The binder covered a surface made mostly of loops, with small contributions from helices, on SorB, the cytochrome subunit of a sulfite dehydrogenase from Pseudomonadota. The binder was a 122-residue nanobody (VHH), and residues were numbered sequentially along each chain rather than by an antibody scheme. All structures and binding outcomes described here were predicted by computation, and none was measured.

Target sequence: MKKYLVAAVSVFVFSTQAYAQEQGRELFLTGAKPIACAVCHTLADAGSAGAIGPDLDELKPGKEQILKVMKEGMGAMPSFAQTMSDEERDAVATYVSSVAGQ

Starting nanobody: QVQLQESGGGLVQAGGSLRLSCAASGTIFRVFNVGWYRQAPGKERELVASIILGRIIYYADSVKGRFTISRDNAKNTVYLQMNSLKPEDTAVYYCAVRVALPYDPYLSTDYWGQGTQVTVSS

A model of the two together, with the target as the first chain:
């Protein structure tokens, strides 16, 4: 009985982390508005090879840097402040910072 | 250095159409992005439609299938064709451009028009 309860808790924890990682990855690949991140950026974990913007595996940006640039935009990269929620931007930034250059 | 002038707003009945124009003048460097925004009273400004890097087109879900963004580069003009207008489309509409600065591809600046009122009566 206690062994099943411990396993159930572990499954829920892993499922929550997998869901958050998957949300960030899906937004990166296709869901981000006004434009998907993969159109412009290379990130090997996502399987993207966009070359318009920096290669994220080379840049290895921190989460806070990603959030700032997503909110403000930079050069040709548009601002995502008016087209994505705080939760959505956080999911992308968490995903990218956790996988870039790995 | 860049001036944007919107025109084509006005009063129209629901179901009607309007075409907004945004004419750009002045010293224009490479245009990264161009967009139409709208702001209704008491609401935040929202992106309605944009052309990104000259070819990637975005529409807000609330206007897909009804609005069309286009441009005429020879005239430095961007258009928003608005069909099947609804009262909830009532807002001030702004055009904006993000333009490269000459020395650094990561530097840009945004220019905004003064806005044109669109009022859709039921």
């Amino acid at each position: 009985m206690k062994k099943y309860l411990v396993a159930a808790v572990s499954v829920f924890v892993f499922s929550t982390q997998a869901y958050a990682q998957e949300q960030g990855r899906e937004l990166f690949l296709t869901g981000a508005k006004p434009i998907a991140c993969a159109v412009c950026h290379t990130l090997a974990d996502a399987g993207s090879a966009g070359a318009i913007g920096p290669d994220l595996d080379e840049l290895k940006p921190g989460k806070e840097q990603i959030l700032k640039v997503m909110k403000e935009g930079m050069g040709a990269m548009p601002s995502f402040a008016q087209t994505m929620s705080d939760e959505e931007r956080d999911a992308v930034a968490t995903y990218v910072s956790s996988v870039a250059g790995q | 250095q860049v001036q944007l002038q919107e025109s084509g707003g006005g009063l129209v009945q629901a179901g009607g159409s309007l075409r907004l124009s945004c004419a750009a003048s002045g010293t224009i460097f490479r245009v990264f992005n161009v967009g139409w925004y709208r702001q209704a009273p008491g609401k935040e400004r929202e992106l309605v439609a944009s052309i990104i890097l000259g070819r990637i087109i975005y529409y807000a879900d609330s206007v897909k299938g009804r609005f069309t963004i286009s441009r005429d580069n020879a005239k430095n003009t961007v258009y928003l064709q608005m069909n099947s207008l609804k009262p909830e489309d009532t807002a001030v509409y702004y055009c904006a451009v993000r333009v490269a600065l000459p020395y650094d591809p990561y530097l840009s600046t945004d220019y905004w028009g003064q806005g044109t009122q669109v009022t859709v009566s039921s």

In the starting model, CDR2 lay against target K33, P34, I35 and I52, while CDR1 and CDR3 met the stretch from target E72 to M77. Each mutant was made from the best design so far, called the parent, and compared with it. All substitutions were in the nanobody.

The first mutant carried L53→V in CDR2, where the leucine had rested against target I52 and A76. It was predicted to bind far more loosely than the parent. No reliable model of the complex emerged, so new contacts could not be assigned. Valine is shorter and branches next to the backbone, and it may have been unable to fill the leucine's place.

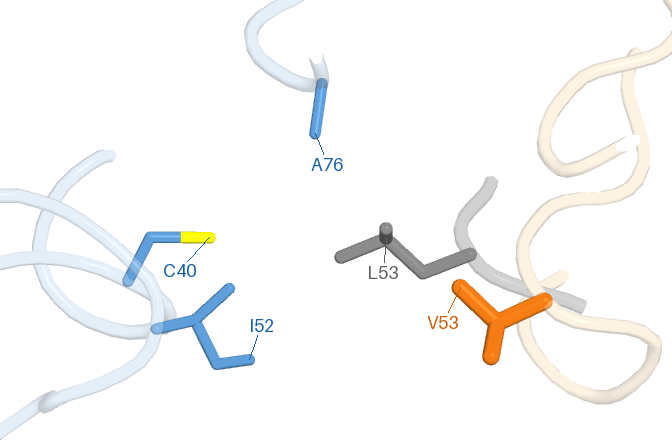
L53→V overlaid on the parent's pose near target C40, I52 and A76, with the old side chain gray, the new one orange and target residues blue. Throughout, dashed lines are the polar contacts of just the one model drawn; some don't hold up in repeat predictions, and the text doesn't count them.

F32→W enlarged a CDR1 ring that lay on target G75 and A76. Predicted binding was essentially unaffected, and the parent was retained. The tryptophan covered the same residues, suggesting that this small, flat patch accepted either ring and offered nothing extra to the larger one.

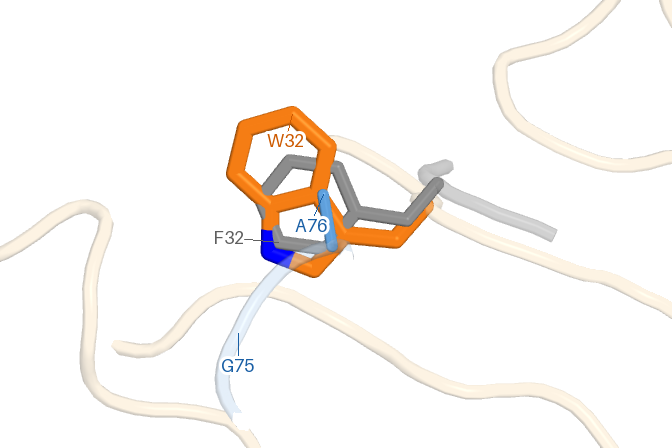
F32→W beside target G75 and A76.

R98→Y replaced a CDR3 arginine that hydrogen-bonded to the backbone of target E72 and M77 and leaned on G73. With this substitution, binding was expected to weaken greatly. The mutant could not be placed on the target with confidence. Arginine can donate hydrogen bonds to several backbone carbonyls at once, which a tyrosine probably could not reproduce.

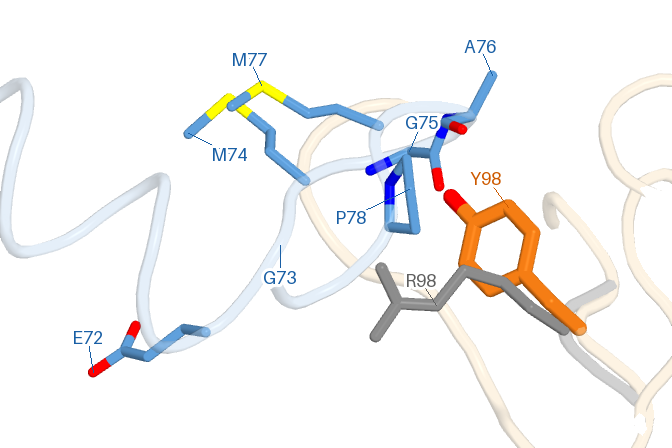
R98→Y overlaid on the parent's pose along target E72 to P78.

Y106→I changed a CDR3 residue whose backbone was hydrogen-bonded to that of target G75. The mutant matched the parent in predicted binding and was not carried forward. Isoleucine kept the bond, as might be expected of an interaction that did not involve the side chain.

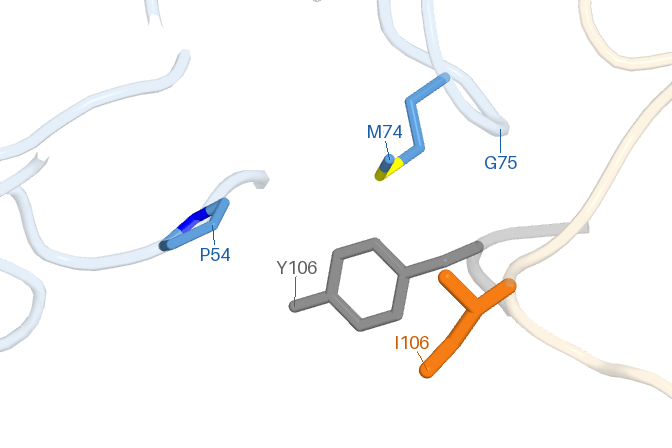
Y106→I near target P54, M74 and G75.

F32→W was next combined with Y58→E. The phenylalanine had covered target G75 and A76, and the CDR2 tyrosine had lain against target K33, P34 and T83. Relative to the parent, the mutant was predicted to bind worse. Its position on the target was uncertain. Because F32→W alone had been neutral, the likelier cause was the exchange of a broad aromatic face at position 58 for a flexible, charged side chain.

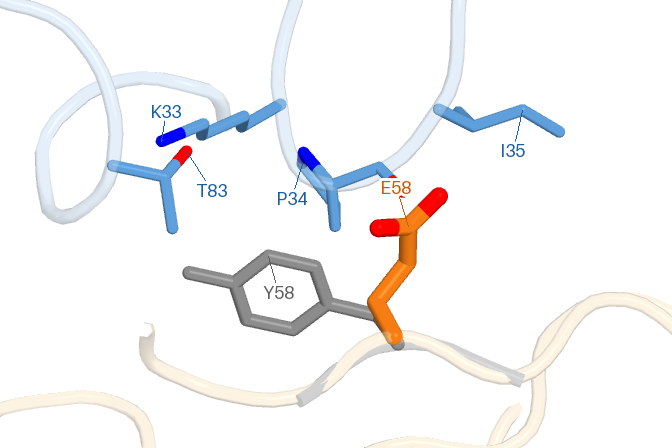
Y58→E overlaid on the parent's pose near target K33, P34, I35 and T83.

S50→L and I56→L were introduced together in CDR2, where the serine had only grazed target P34 and the isoleucine had contacted target I35. The mutant was computed to bind more tightly and became the parent. L50 now sat against P34, and L56 remained on I35. Elsewhere, nanobody N33 lost its hydrogen bond to the backbone of target A76, L53 left target I52, and S108 left target G75. Better nonpolar cover of the proline may have outweighed these losses, although neither substitution was tested alone.

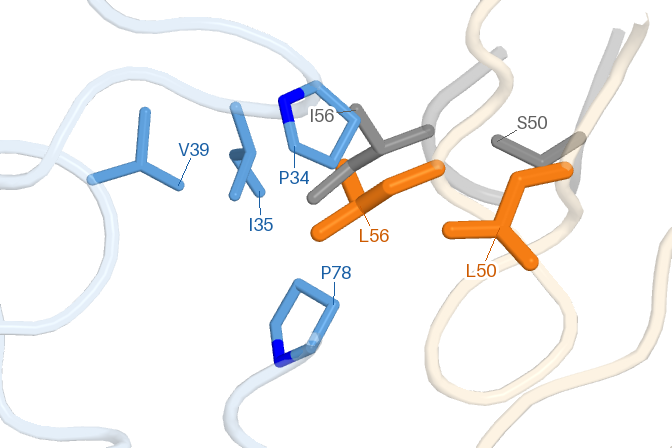
S50→L and I56→L with target P34, I35, V39 and P78.

L56→W replaced the newly installed leucine, which touched only target I35. Predicted binding improved, and this mutant became the parent. The tryptophan kept the contact with I35 and extended to target V39 and I52. These aliphatic side chains formed a hydrophobic patch that the broad indole ring apparently covered more fully than leucine could.

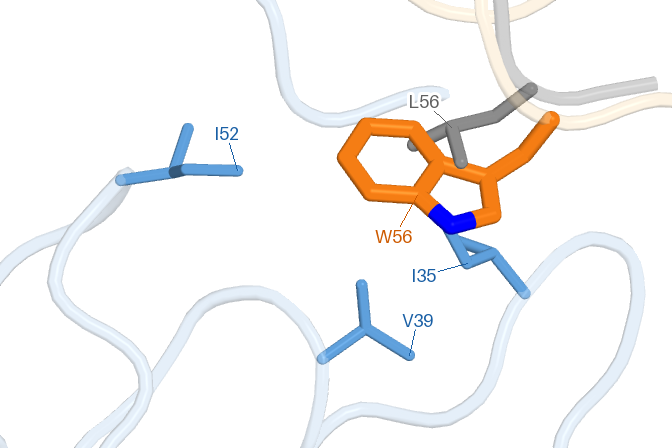
L56→W against target I35, V39 and I52.

L53→K altered the CDR2 leucine that, in this parent, rested on target A76. Introducing it was expected to weaken binding severely. The modelling did not settle on a dependable arrangement of the two proteins. A charged amine was probably a poor fit for these nonpolar surroundings. Taken with the valine result, this suggested that both the shape and the hydrophobicity of leucine mattered.

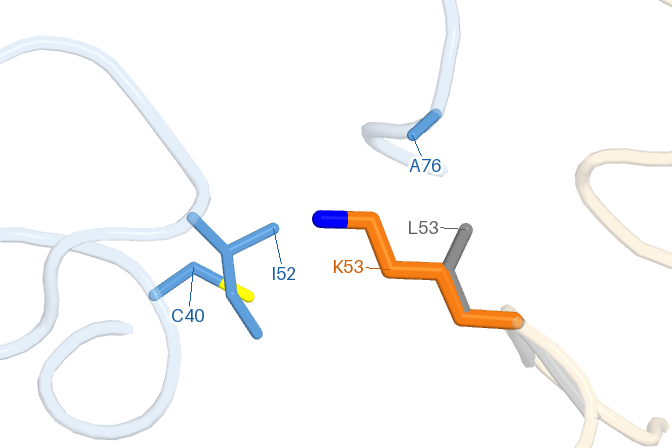
L53→K overlaid on the parent's pose near target C40, I52 and A76.

N33→I changed a CDR1 asparagine that by now made only marginal contact with target A76 and P78. The mutant was predicted to outbind the parent and took its place. I33 settled against P78, as did nanobody I52. R98 added a hydrogen bond to the backbone of target G75, and framework R45 gained a backbone hydrogen bond to target Q82. Replacing an underused polar group with a nonpolar one beside the proline ring probably seated the surrounding interface more closely.

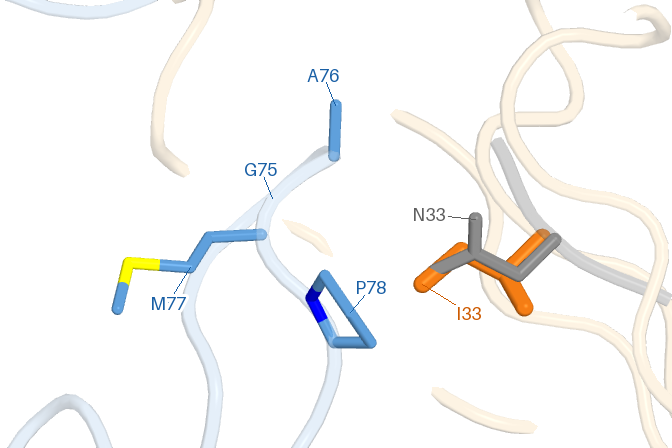
N33→I beside target G75, A76, M77 and P78.

W56→V shrank the side chain that spanned target I35, V39 and I52. Against the parent, now carrying L50, W56 and I33, it was predicted to bind far worse. The valine held no consistent contact with the target, although nanobody I33 picked up target A76. Hydrophobic character alone was evidently insufficient when the side chain was too short to reach the patch.

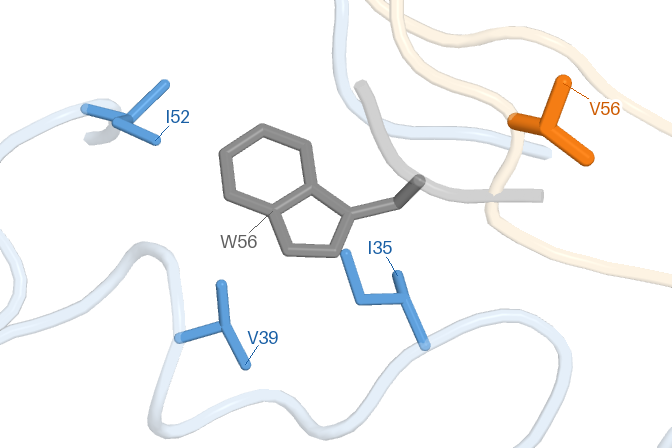
W56→V with target I35, V39 and I52.

Y58→D replaced the tyrosine lying across target K33, P34 and T83. In the prediction, the mutant was a much looser binder than the parent. The aspartate formed a salt bridge with K33 and still touched P34, but contact with T83 was lost, as was the hydrogen bond from nanobody R98 to target E72. An ion pair with a flexible lysine, likely competing with water, seemed a poor trade for the packing of the ring.

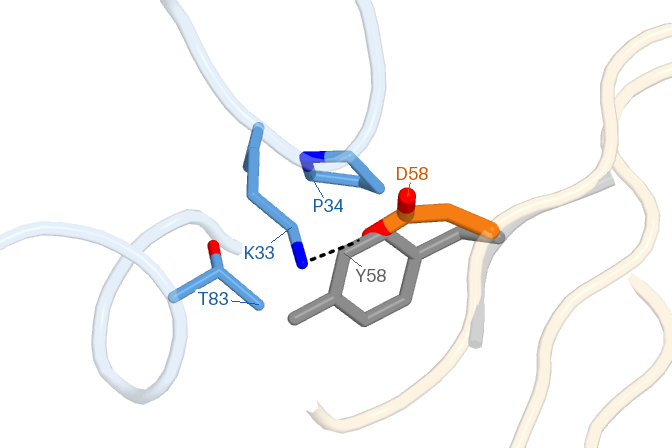
Y58→D with target K33, P34 and T83.

Y58→S put a small, uncharged residue in place of the same tyrosine on target K33, P34 and T83. Predicted binding suffered heavily. The serine touched P34 and hydrogen-bonded to its backbone but reached neither K33 nor T83. A large loss without any added charge pointed to the missing ring as the problem common to the polar replacements.

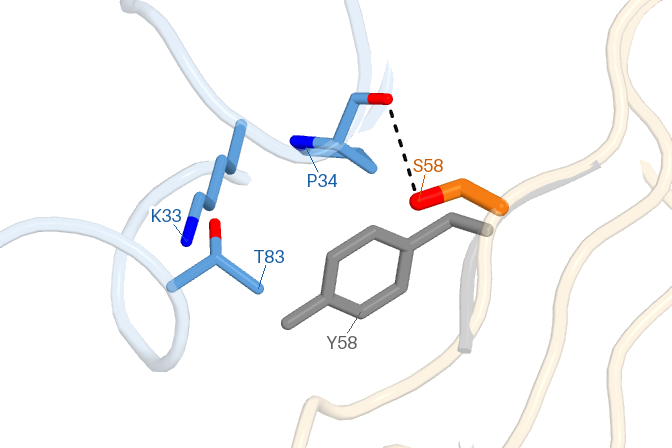
Y58→S with target K33, P34 and T83.

W56→M exchanged the indole on target I35, V39 and I52 for a flexible nonpolar chain. With this substitution, binding was expected to weaken. Methionine reached I35 and I52 but not V39. In addition, nanobody I52 lost target P34, while I33 gained target A76. The penalty was smaller than for valine, consistent with a site that rewarded more complete coverage.

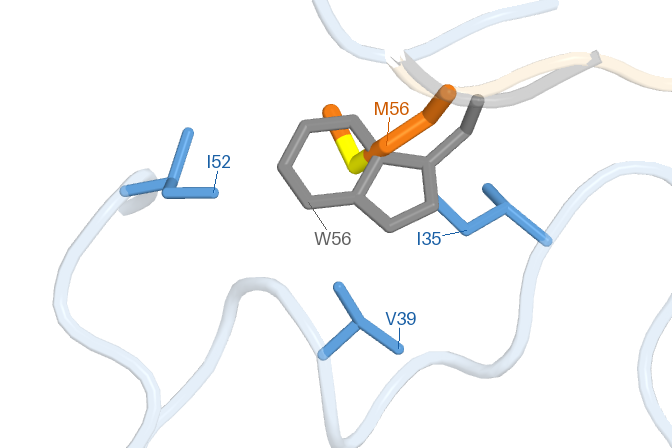
W56→M with target I35, V39 and I52.

W56→S and Y58→W together changed the tryptophan on target I35, V39 and I52 and the tyrosine on target K33, P34 and T83. The mutant fell far short of the parent in predicted binding. S56 scarcely reached I35, and W58 lay on P34 and T83 without contacting K33. Given the valine result, uncovering the hydrophobic patch could have accounted for the loss, but the effect of W58 could not be separated.

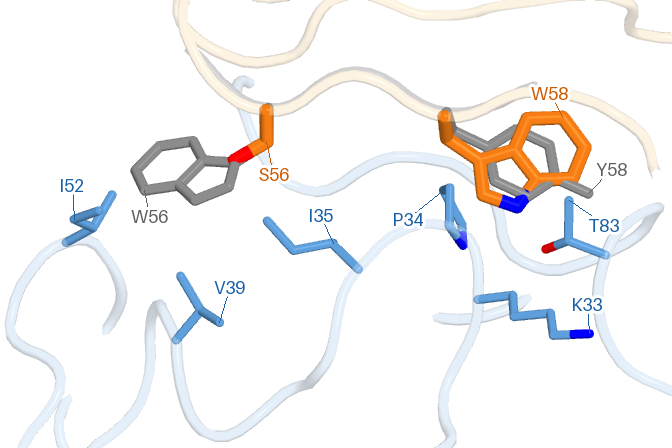
W56→S and Y58→W with target K33, P34, I35, V39, I52 and T83.

I33→R replaced the CDR1 isoleucine resting on target P78. Compared with the parent, it was computed to bind much worse. The arginine still touched P78 and formed hydrogen bonds to the backbone of target G75 and M77. However, nanobody R98 lost its bonds to target E72 and G75, and nanobody I52 came away from P78. The new arginine probably competed with R98 for the same stretch of backbone and brought like charges close together.

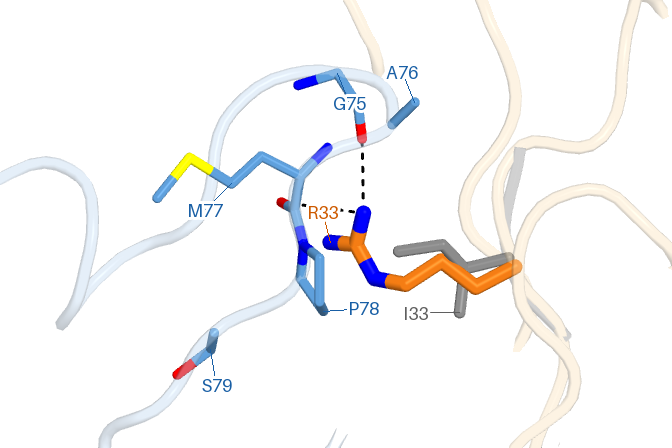
I33→R beside target G75, A76, M77, P78 and S79.

R98→Y was then tested in the current parent, where the arginine lay on target G75 and hydrogen-bonded to the backbone of E72, G75 and M77. The mutant was predicted to be a looser binder. The tyrosine made no lasting contact with the target, again suggesting a need for the arginine's hydrogen bonds. The loss was milder than in the starting design, perhaps because the added hydrophobic contacts helped hold the complex together.

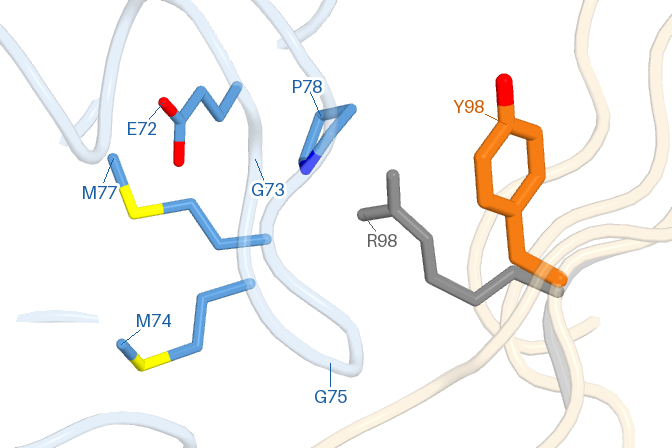
R98→Y with target E72, G73, M74, G75, M77 and P78.

F32→W was paired with R98→N, altering the ring on target G75 and A76 and the arginine bonded to the backbone of target E72, G75 and M77. Modelled binding declined. W32 kept the phenylalanine's contacts and nanobody L53 regained target I52, but N98 only brushed G75. Since F32→W had been neutral in the starting design, the asparagine was the more likely cause. It can donate hydrogen bonds but was probably too short to do so here.

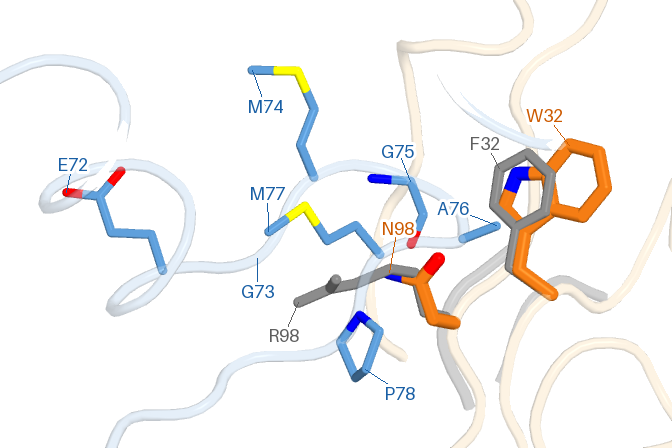
F32→W and R98→N along target E72 to P78.

W56→F was combined with R98→Y, replacing the tryptophan on target I35, V39 and I52 and the arginine bonded to the target's E72 to M77 backbone. Together they were expected to weaken binding. F56 retained all of the tryptophan's partners, whereas Y98 again found no stable contact. The outcome resembled that of R98→Y alone, so phenylalanine may have been tolerated, although it was not tested by itself.

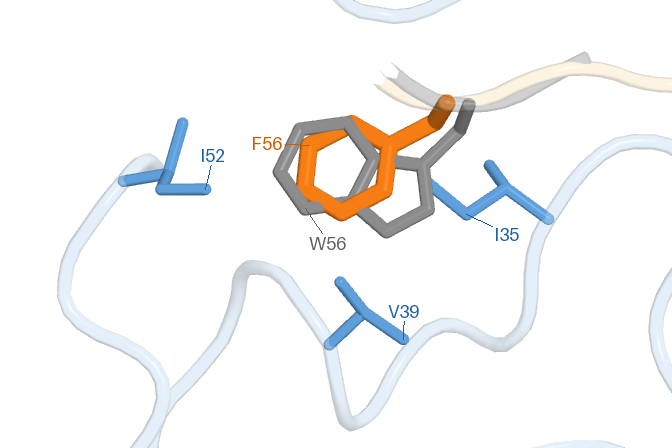
W56→F against target I35, V39 and I52.

Y106→V changed the CDR3 tyrosine, which in this parent lay against target P54 and M74. The mutant was predicted to match the parent and was not adopted. Valine kept M74 but lost P54, and nanobody S108 gained a hydrogen bond to the backbone of target G75. As with isoleucine earlier, the ring appeared to be dispensable.

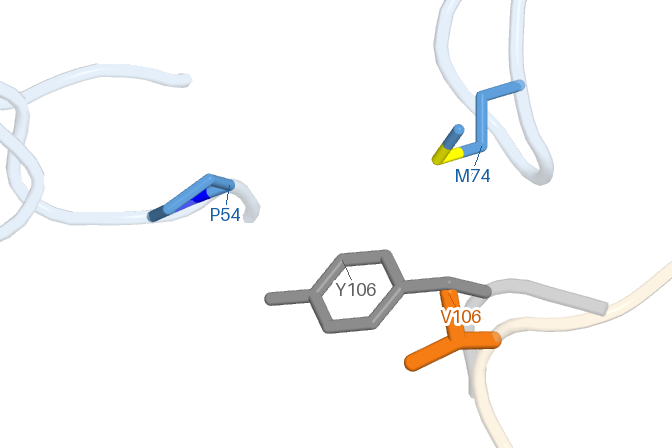
Y106→V with target P54 and M74.

The best design overall carried N33→I, S50→L and I56→W, the last reached by way of leucine. It was predicted to bind far better than the starting nanobody, and its interface was modelled with confidence.

Final nanobody: QVQLQESGGGLVQAGGSLRLSCAASGTIFRVFIVGWYRQAPGKERELVALIILGRWIYYADSVKGRFTISRDNAKNTVYLQMNSLKPEDTAVYYCAVRVALPYDPYLSTDYWGQGTQVTVSS

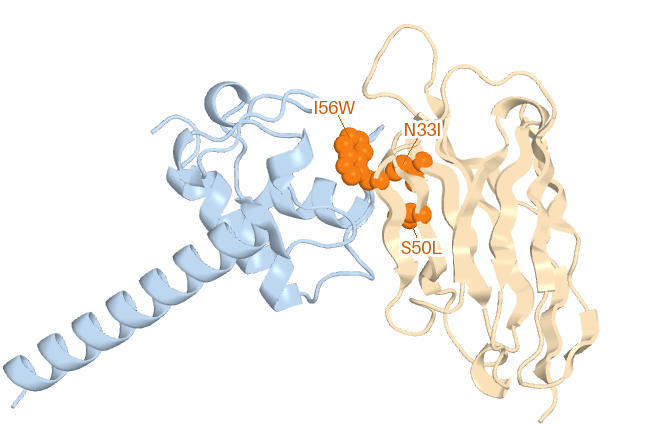
The final complex, with the target pale blue, the nanobody pale orange and the side chains that differ from the start shown as orange spheres.

Taken together, the predictions favored broad nonpolar coverage of the target alongside a well-placed arginine. Nanobody position 56 did best with a large aromatic residue spanning target I35, V39 and I52, with tryptophan the best supported. Position 58 favored tyrosine across target K33, P34 and T83, and position 53 favored leucine beside target A76. The target's prolines were covered by isoleucine at position 33 on P78, leucine at position 50 on P34, and the nanobody's own I52 on both, although L50 was never assessed alone and I52 was never varied. The main polar anchor was R98, bonded to the backbone of target E72, G75 and M77. Positions 32 and 106 were more permissive, accepting tryptophan and branched aliphatic residues, respectively, without predicted gain.

The predictions disfavored shortening the side chain at position 56, placing valine or lysine at 53, exchanging the ring at 58 for a small or acidic residue, replacing R98, and adding a competing arginine at 33. On this surface, a new salt bridge or hydrogen bond did not make up for lost packing or a disturbed R98 in the computed binding.